# A nanobody against an inhibitor I9 domain-containing protein

The target was an inhibitor I9 domain-containing protein from Panaeolus cyanescens.

Target sequence: MDTSSTNNTSPVLTINKAENPTGEHIIAVKKDANLEDVIKLAKDPKSVTRLDIIHAFCGTFDKETLDKFLSHPDVRRVSEDGFMDD

Starting nanobody, numbered sequentially rather than by an antibody scheme: QVQLVESGGGLVQAGGSLRLSCAASGISVSSDVMGWYRQAPGKERELVAGILSTVDLTYYADSVKGRFTISRDNAKNTVYLQMNSLKPEDTAVYYCAAIKLRPRPALYWGQGTQVTVSS

The predicted pose of the binder on its target:
Amino acid sequence: MDTSSTNNTSPVLTINKAENPTGEHIIAVKKDANLEDVIKLAKDPKSVTRLDIIHAFCGTFDKETLDKFLSHPDVRRVSEDGFMDD
Amino acid sequence: QVQLVESGGGLVQAGGSLRLSCAASGISVSSDVMGWYRQAPGKERELVAGILSTVDLTYYADSVKGRFTISRDNAKNTVYLQMNSLKPEDTAVYYCAAIKLRPRPALYWGQGTQVTVSS
């Protein structure tokens, strides 16, 4: 029973949906990873907003870019940004 | 404008607990990024915990994971840091911080509240 190597590469993520989406996405990065290395995958990296307090960034991304984030080993979550009725 | 006012700091014995509060105005704890930093004497300010409630995202530094909990009260527009099992190395000035997302992202800081953990 040797499954240690499979635990290092999470399955492909799915986008956490928002009930009232804004059209932006929030990309949360693993704590041991460099935020900028993931940001560079965006087609316009200068347009993203860094959310350093939660080790994340947000912006508007096309499907191709979102797919790259979803399969990237340093990304821990991809979420739609949205309003909450809290 | 934006104001972040911390309270709840003080002197506590090791193993004790404190709850810090950050009362916010000009920013929304339910839709903006909120968090806590700390700075010990002679050290750089470090991120302790953060929350973005719209997407249910939290962050905790490894040194506080399992001991500290960030939370909010939307009605009071207030963020909390519950600090349990306090250690002398948790001694620092604790700062509330926020990223106001609209109309443009901007970072704001509180004035800080002292936490001192005695052995």
């Amino acid at each position: 029973m040797d499954t240690s190597s499979t635990n290092n590469t999470s399955p492909v993520l799915t986008i956490n949906k928002a009930e009232n989406p804004t059209g932006e996405h929030i990309i949360a990065v693993k704590k041991d990873a460099n935020l900028e290395d993931v940001i560079k995958l965006a087609k316009d990296p200068k347009s993203v907003t860094r959310l350093d307090i939660i080790h994340a960034f947000c912006g508007t991304f096309d499907k191709e870019t979102l797919d790259k984030f979803l399969s990237h080993p340093d990304v821990r979550r991809v979420s739609e940004d949205g309003f909450m009725d809290d | 404008q934006v104001q972040l006012v911390e309270s709840g700091g003080g002197l506590v014995q090791a193993g004790g607990s404190l709850r810090l509060s950050c009362a916010a105005s000009g920013i929304s704890v339910s839709s903006d990024v909120m968090g806590w930093y700390r700075q010990a004497p002679g050290k750089e300010r470090e991120l302790v915990a953060g929350i973005l409630s719209t997407v249910d995202l939290t962050y905790y530094a490894d040194s506080v994971k399992g001991r500290f909990t960030i939370s909010r009260d939307n009605a009071k527009n207030t963020v909390y840091l519950q600090m349990n099992s306090l250690k002398p190395e948790d001694t620092a000035v604790y700062y509330c911080a926020a990223i106001k997302l609209r109309p443009r992202p901007a970072l704001y800081w509180g004035q800080g509240t002292q936490v001192t953990v005695s052995s």

Every structure and every effect on binding described here came from computation, not experiment.

## Leucine 101 to arginine

With leucine 101 changed to arginine in CDR3, predicted binding was stronger than for the starting design. The leucine had only grazed target Leu51, whereas the arginine rested against it and formed a salt bridge with target Asp81. Its long stem and charged tip probably suited a spot where hydrophobic and acidic groups lay together. Binder Arg102 also paired with target Glu24, and binder Leu52 reached target Ile26. This variant became the running best.

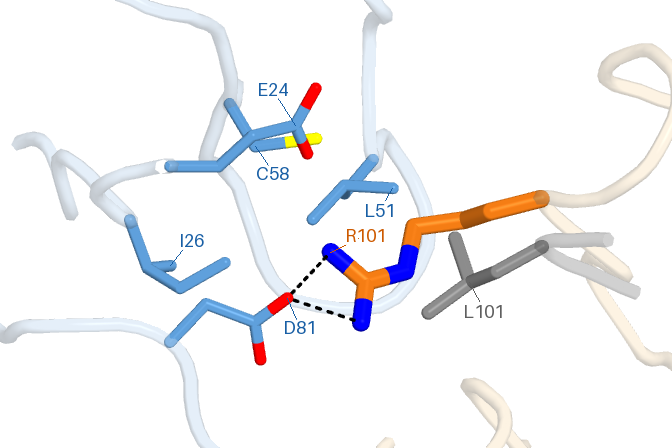
Leucine 101 to arginine, with the old side chain in gray, the new in orange and target residues, including Leu51 and Asp81, in blue. These views use one predicted model apiece and draw its polar contacts as dashes; the text follows the consensus of the predictions, so the two can differ.

## Alanine 98 to aspartate

For alanine 98 to aspartate in CDR3, the computed verdict was a severely impaired binder. Both residues made only marginal contact with target Ile53. The likely cost was a charge placed in hydrophobic surroundings with no partner to offset it. The alanine stayed.

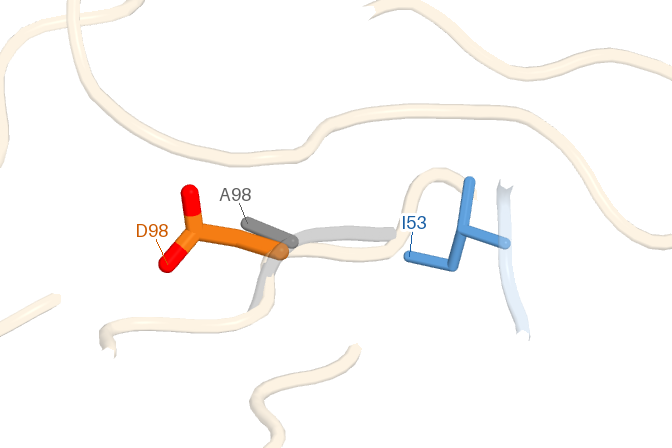
Alanine 98 to aspartate, beside target Ile53.

## Isoleucine 99 to valine and arginine 102 to valine

Changing both isoleucine 99 and arginine 102 to valine in CDR3 was a large predicted regression from the running best. Binder Ile99 had spanned target Leu51 and Ile53, but the shorter valine reached only Ile53. Binder Val102 lost the salt bridge to target Glu24 and found no lasting replacement. Either loss could have mattered, and both edits were discarded.

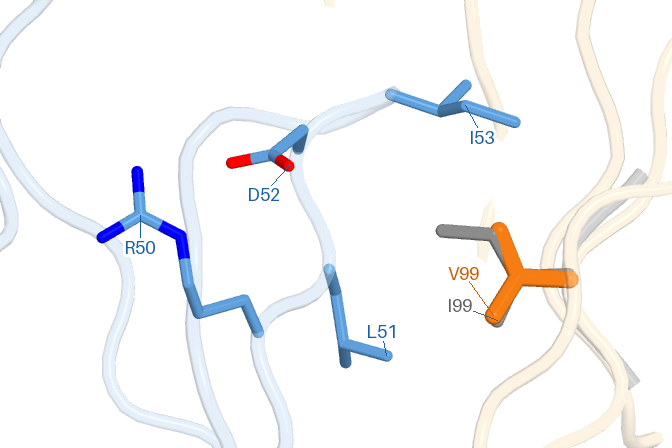
Isoleucine 99 to valine, near target Leu51 and Ile53.

## Serine 31 to leucine and valine 55 to glutamate

When serine 31 became leucine in CDR1 and valine 55 became glutamate in CDR2, modelled affinity slipped. The leucine traded the serine's faint contact with target Met84 for packing against Phe83. The glutamate kept a backbone hydrogen bond to target Arg77 but gave up the valine's contacts with Ile26 and Ser79, and binder Thr54 left target Met84. The lost packing may have outweighed the gain. Neither edit was kept.

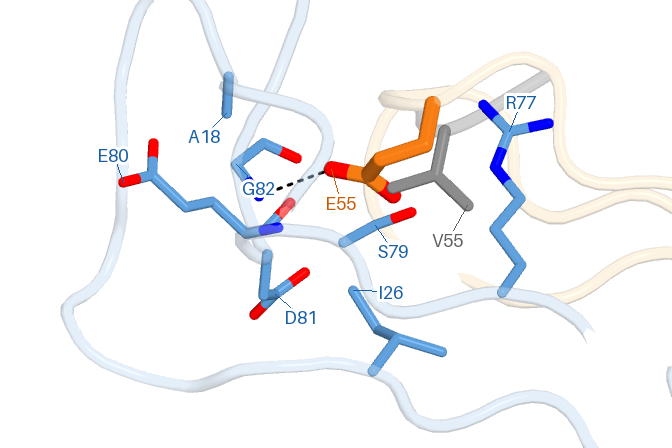
Valine 55 to glutamate, near target Ile26, Arg77 and Ser79.

## Leucine 52 to glutamine

Leucine 52 to glutamine in CDR2 was predicted to be a setback for binding. The glutamine still lay against target Ile26 and Ile54, but a polar amide was presumably a poorer match for those hydrocarbon side chains. The salt bridge between binder Arg102 and target Glu24 also disappeared. The leucine was retained.

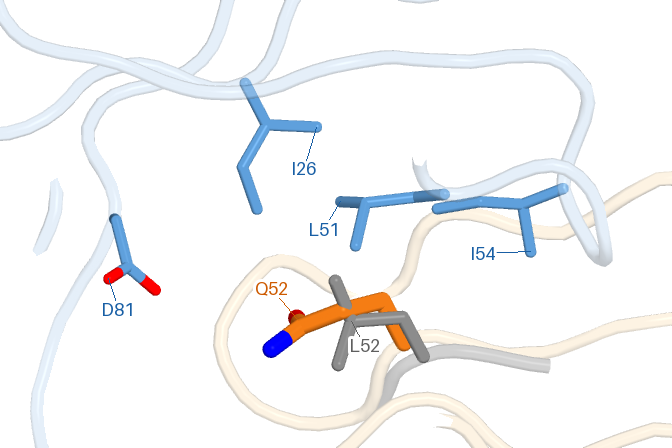
Leucine 52 to glutamine, near target Ile26 and Ile54.

## Alanine 97 to phenylalanine

With alanine 97 changed to phenylalanine at the base of CDR3, computed binding came out far weaker than for the running best. The ring pressed against target Ile53, which the alanine had scarcely reached. However, binder Val33 lost target Ile53, binder Tyr59 lost target His55, and binder Ile99 lost target Leu51. The added bulk seemed to disturb an existing fit, and the edit was dropped.

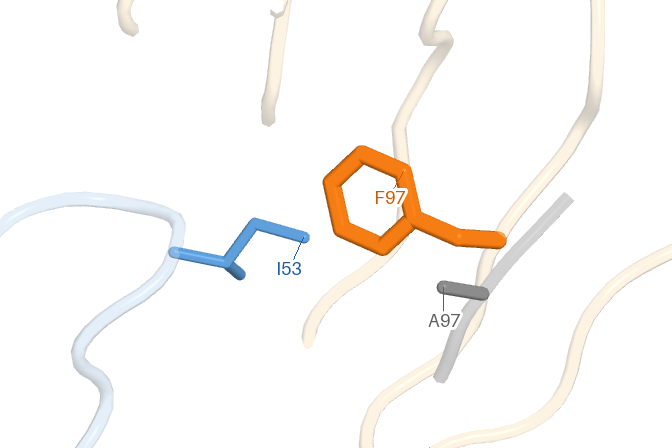
Alanine 97 to phenylalanine, beside target Ile53.

## Leucine 107 to glutamate

The variant changing leucine 107 to glutamate in CDR3 was expected to bind on par with the running best. The leucine had only brushed target Ile53, and the glutamate had no persistent partner, suggesting a peripheral position where charge was tolerated. Binder Thr58 gained a backbone hydrogen bond to target Arg76, while binder Leu52 lost target Ile26. The edit was not carried forward.

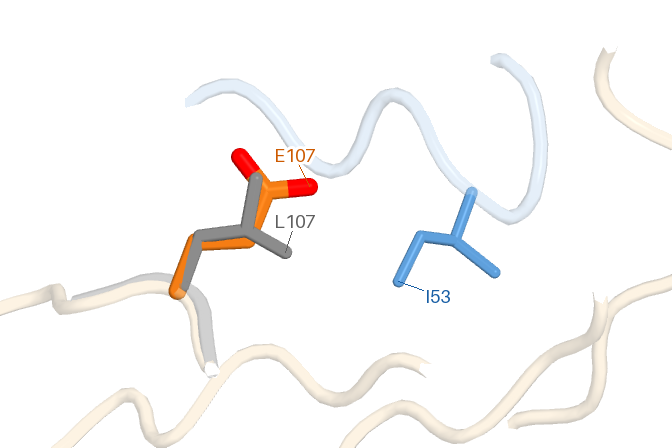
Leucine 107 to glutamate, near target Ile53.

## Valine 33 to aspartate

For valine 33 to aspartate in CDR1, the prediction was a badly impaired binder. The valine had nestled among target Leu51, Ile53 and Ile54. The aspartate lost Leu51 and remained against the isoleucines, which could offer its carboxylate no compensation for shedding water. That mismatch probably explained the result, and the valine stayed.

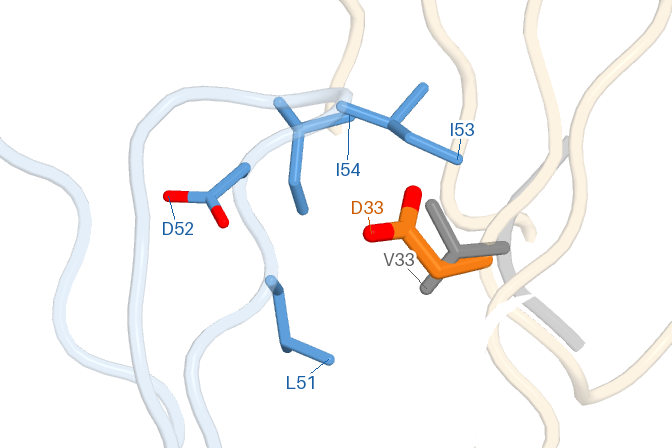
Valine 33 to aspartate, among target Leu51, Ile53 and Ile54.

## Leucine 57 to phenylalanine and arginine 101 to glycine

Leucine 57 to phenylalanine in CDR2, together with arginine 101 to glycine in CDR3, was a steep computed regression. The phenylalanine kept the leucine's partners, target Ala28, Ile54 and Arg77. The glycine surrendered both the packing against target Leu51 and the salt bridge to Asp81. Given arginine's earlier benefit, its removal was the likelier cause, although the ring might also have fitted poorly. Both edits were set aside.

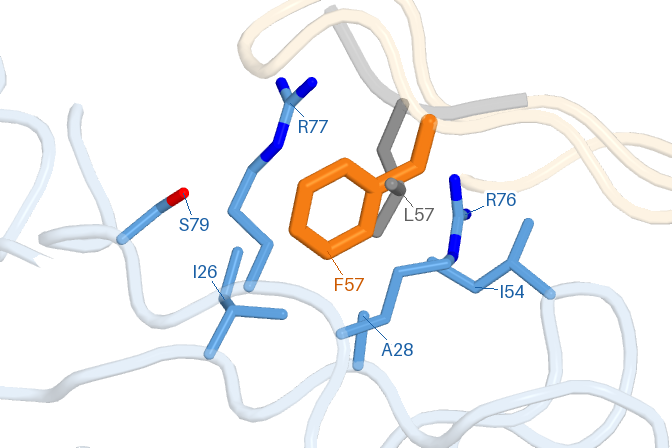
Leucine 57 to phenylalanine, near target Ala28, Ile54 and Arg77.

## Serine 31 to asparagine

When serine 31 became asparagine in CDR1, predicted affinity climbed. The serine had hardly engaged target Met84, whereas the asparagine lay against Phe83 and Met84 and hydrogen-bonded to the Met84 backbone. Binder Thr54 also settled against target Gly82 and Phe83, although binder Leu52 lost target Ile26. The amide apparently had the reach and polarity to secure this target loop. This variant, which retained Arg101, became the running best.

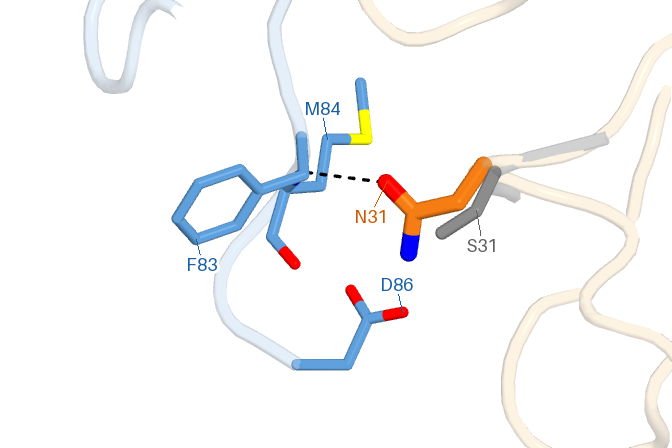
Serine 31 to asparagine, beside target Phe83 and Met84.

## Asparagine 31 to phenylalanine and serine 53 to proline

Asparagine 31 to phenylalanine in CDR1, with serine 53 to proline in CDR2, counted heavily against predicted binding. The phenylalanine lost the asparagine's packing and hydrogen bond and merely skimmed target Gly82. The proline gave up the serine's slight contact with target Met84. Binder Arg102 gained target Phe83, but binder Thr54 lost it, and binder Arg101 lost target Leu51. The hold on the target loop appeared to have loosened, and neither edit was kept.

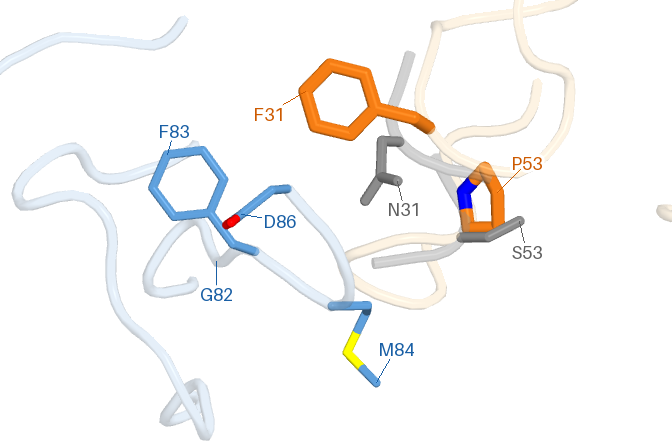
Asparagine 31 to phenylalanine and serine 53 to proline, near target Gly82, Phe83 and Met84.

## Aspartate 56 to glutamate and leucine 57 to proline

With aspartate 56 changed to glutamate and leucine 57 to proline in CDR2, modelled binding came out much weaker than for the running best. In place of a backbone hydrogen bond to target Arg77, the glutamate made a salt bridge with it, hydrogen-bonded to Ser79 and touched Ile26. The proline kept target Arg77 but lost Ala28 and Ile54. Binder Asn31, Thr54 and Val55 also shed packing, against target Met84, Phe83 and Ser79 respectively. Proline restricts the backbone and lacks an amide hydrogen, so it may have distorted CDR2. Both edits were discarded.

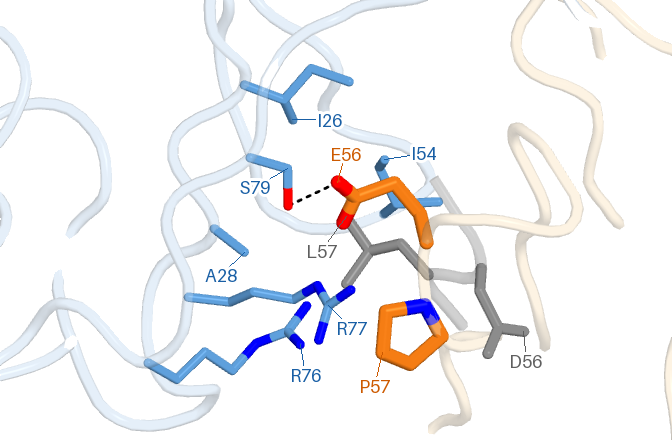
Aspartate 56 to glutamate and leucine 57 to proline, near target Ala28, Ile54, Arg77 and Ser79.

## Glycine 50 to isoleucine and proline 105 to glutamine

The variant changing glycine 50 to isoleucine in CDR2 and proline 105 to glutamine in CDR3 was expected to bind far more weakly than the running best. The glycine had lightly touched target Ile53 and Ile54, and the isoleucine packed against Ile54. The glutamine exchanged the proline's contact with target Thr49 for a hydrogen bond to the Arg50 backbone, and binder Ser30 gained one to target Asp86. However, binder Val33 lost target Leu51 and Ile53, and binder Leu47 lost Ile53 too. Crowding at position 50 was a plausible but unisolated cause, and both edits were dropped.

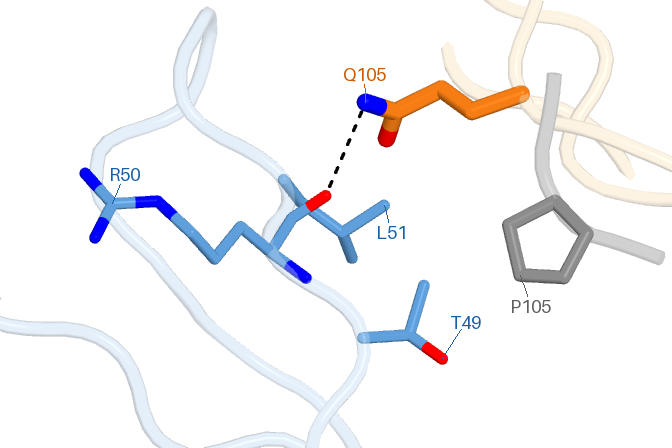
Proline 105 to glutamine, near target Thr49 and Arg50.

## Valine 33 to isoleucine and threonine 54 to arginine

For valine 33 to isoleucine in CDR1 with threonine 54 to arginine in CDR2, the computed verdict was a greatly impaired binder. The isoleucine retained target Leu51, Ile53 and Ile54. The arginine kept the threonine's hydrogen bond to the target Gly82 backbone and its contact with Met84, and added a salt bridge to Asp81, but lost packing against Gly82 and Phe83. Binder Arg101 paired with target Glu24 and binder Thr58 formed a backbone hydrogen bond to target Arg76, while binder Asp62 approached the similarly charged target Asp32. These mixed changes did not clearly explain so large a fall. Neither edit was kept.

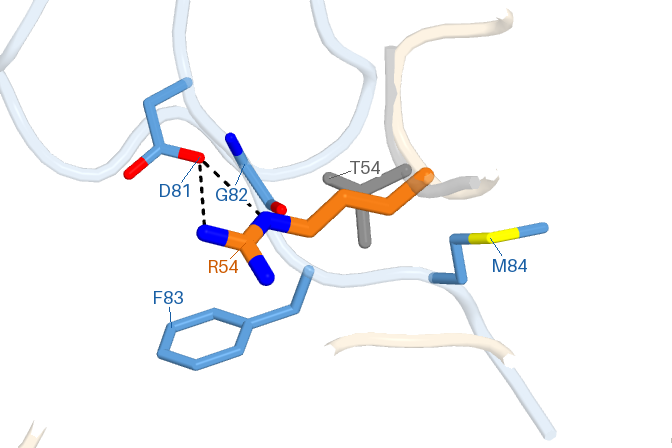
Threonine 54 to arginine, beside target Asp81, Gly82, Phe83 and Met84.

## Aspartate 56 to serine and isoleucine 99 to phenylalanine

Aspartate 56 to serine in CDR2, with isoleucine 99 to phenylalanine in CDR3, was a predicted improvement on the running best. The serine preserved the backbone hydrogen bond to target Arg77, which did not require an acidic side chain. The phenylalanine kept target Leu51 and exchanged Ile53 for Thr49. The ring may have covered that strand better, or removing a charge may have helped, but the two effects could not be separated. Both edits joined the running best.

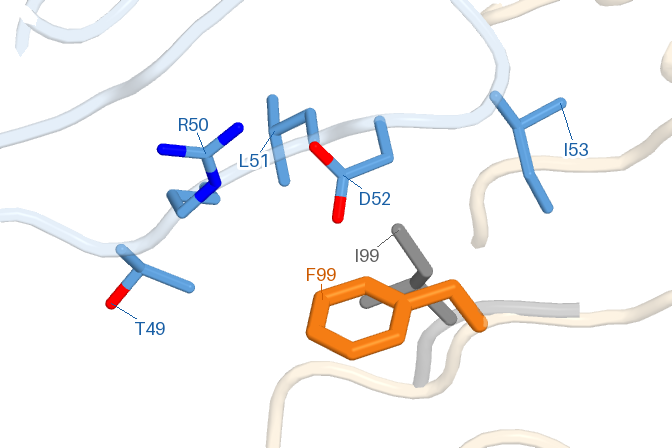
Isoleucine 99 to phenylalanine, near target Thr49, Leu51 and Ile53.

## Asparagine 31 to threonine

When asparagine 31 became threonine in CDR1, computed affinity declined. The threonine lost the contacts with target Phe83 and Met84, including the hydrogen bond, and binder Thr54 came away from target Gly82 and Phe83. Like the original serine, threonine was polar but apparently too short to hold the loop. The asparagine stayed.

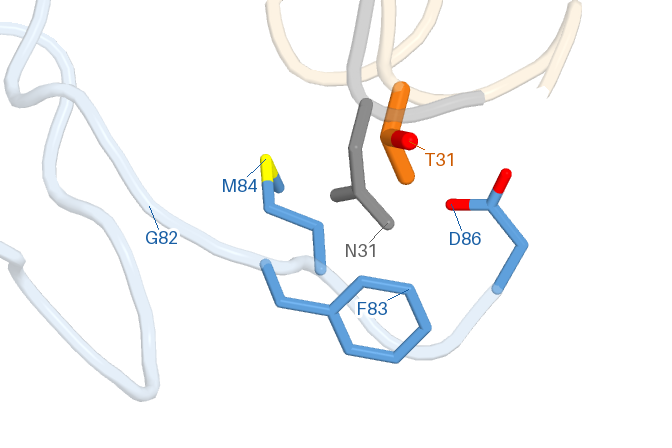
Asparagine 31 to threonine, near target Gly82, Phe83 and Met84.

## Leucine 57 to methionine and alanine 97 to tryptophan

Leucine 57 to methionine in CDR2, with alanine 97 to tryptophan in CDR3, was a major setback for predicted binding. The methionine preserved contacts with target Ala28, Ile54 and Arg77. The tryptophan reached target Ile53 more fully than the alanine had, and binder Ser30 gained target Met84. However, binder Val33, Tyr37 and Tyr59 lost target Ile54, Ile53 and His55 respectively. The resemblance to the phenylalanine variant pointed to excess bulk at position 97. Both edits were discarded.

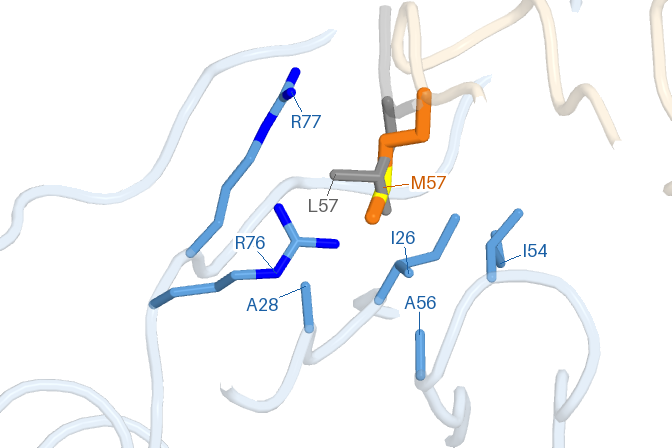
Leucine 57 to methionine, near target Ala28, Ile54 and Arg77.

## The final design

The overall best carried serine 31 to asparagine, aspartate 56 to serine, isoleucine 99 to phenylalanine and leucine 101 to arginine. It was predicted to bind far better than the starting design, and its interface was modelled with confidence.

Final sequence: QVQLVESGGGLVQAGGSLRLSCAASGISVSNDVMGWYRQAPGKERELVAGILSTVSLTYYADSVKGRFTISRDNAKNTVYLQMNSLKPEDTAVYYCAAFKRRPRPALYWGQGTQVTVSS

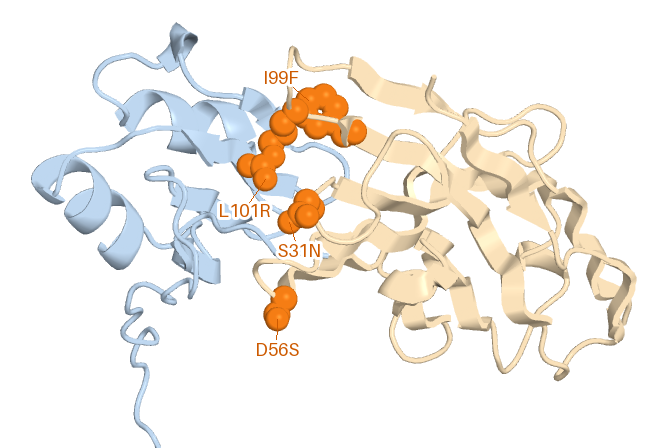
The whole final complex, with the target in pale blue, the binder in pale orange and the side chains that differ from the start as orange spheres.

## What the predictions favored against this target

The predictions favored a close, nonpolar fit around target Leu51, Ile53 and Ile54, supplied by binder Val33, Tyr37, Leu47, Leu52, Leu57 and Tyr59. Binder Phe99 extended it to target Thr49, although that edit was never tested alone.

Around this patch, they favored polar groups with specific partners. Binder position 101 suited arginine, which spanned target Leu51 and Asp81. Position 31 suited asparagine, which bonded to the target Met84 backbone while binder Thr54 lay along the same loop. Binder Val55, Ser56 and Thr58 made backbone hydrogen bonds to target Arg76 and Arg77, and framework Tyr60 and Asp62 engaged target Lys31.

They disfavored aspartate at binder positions 33 and 98, glutamine at 52, a short side chain at 31 and aromatic bulk at 97. Proline at 53 or 57 and a larger residue at 50 were suspect, on the evidence of paired edits only. New salt bridges and hydrogen bonds did not rescue variants that gave up established packing.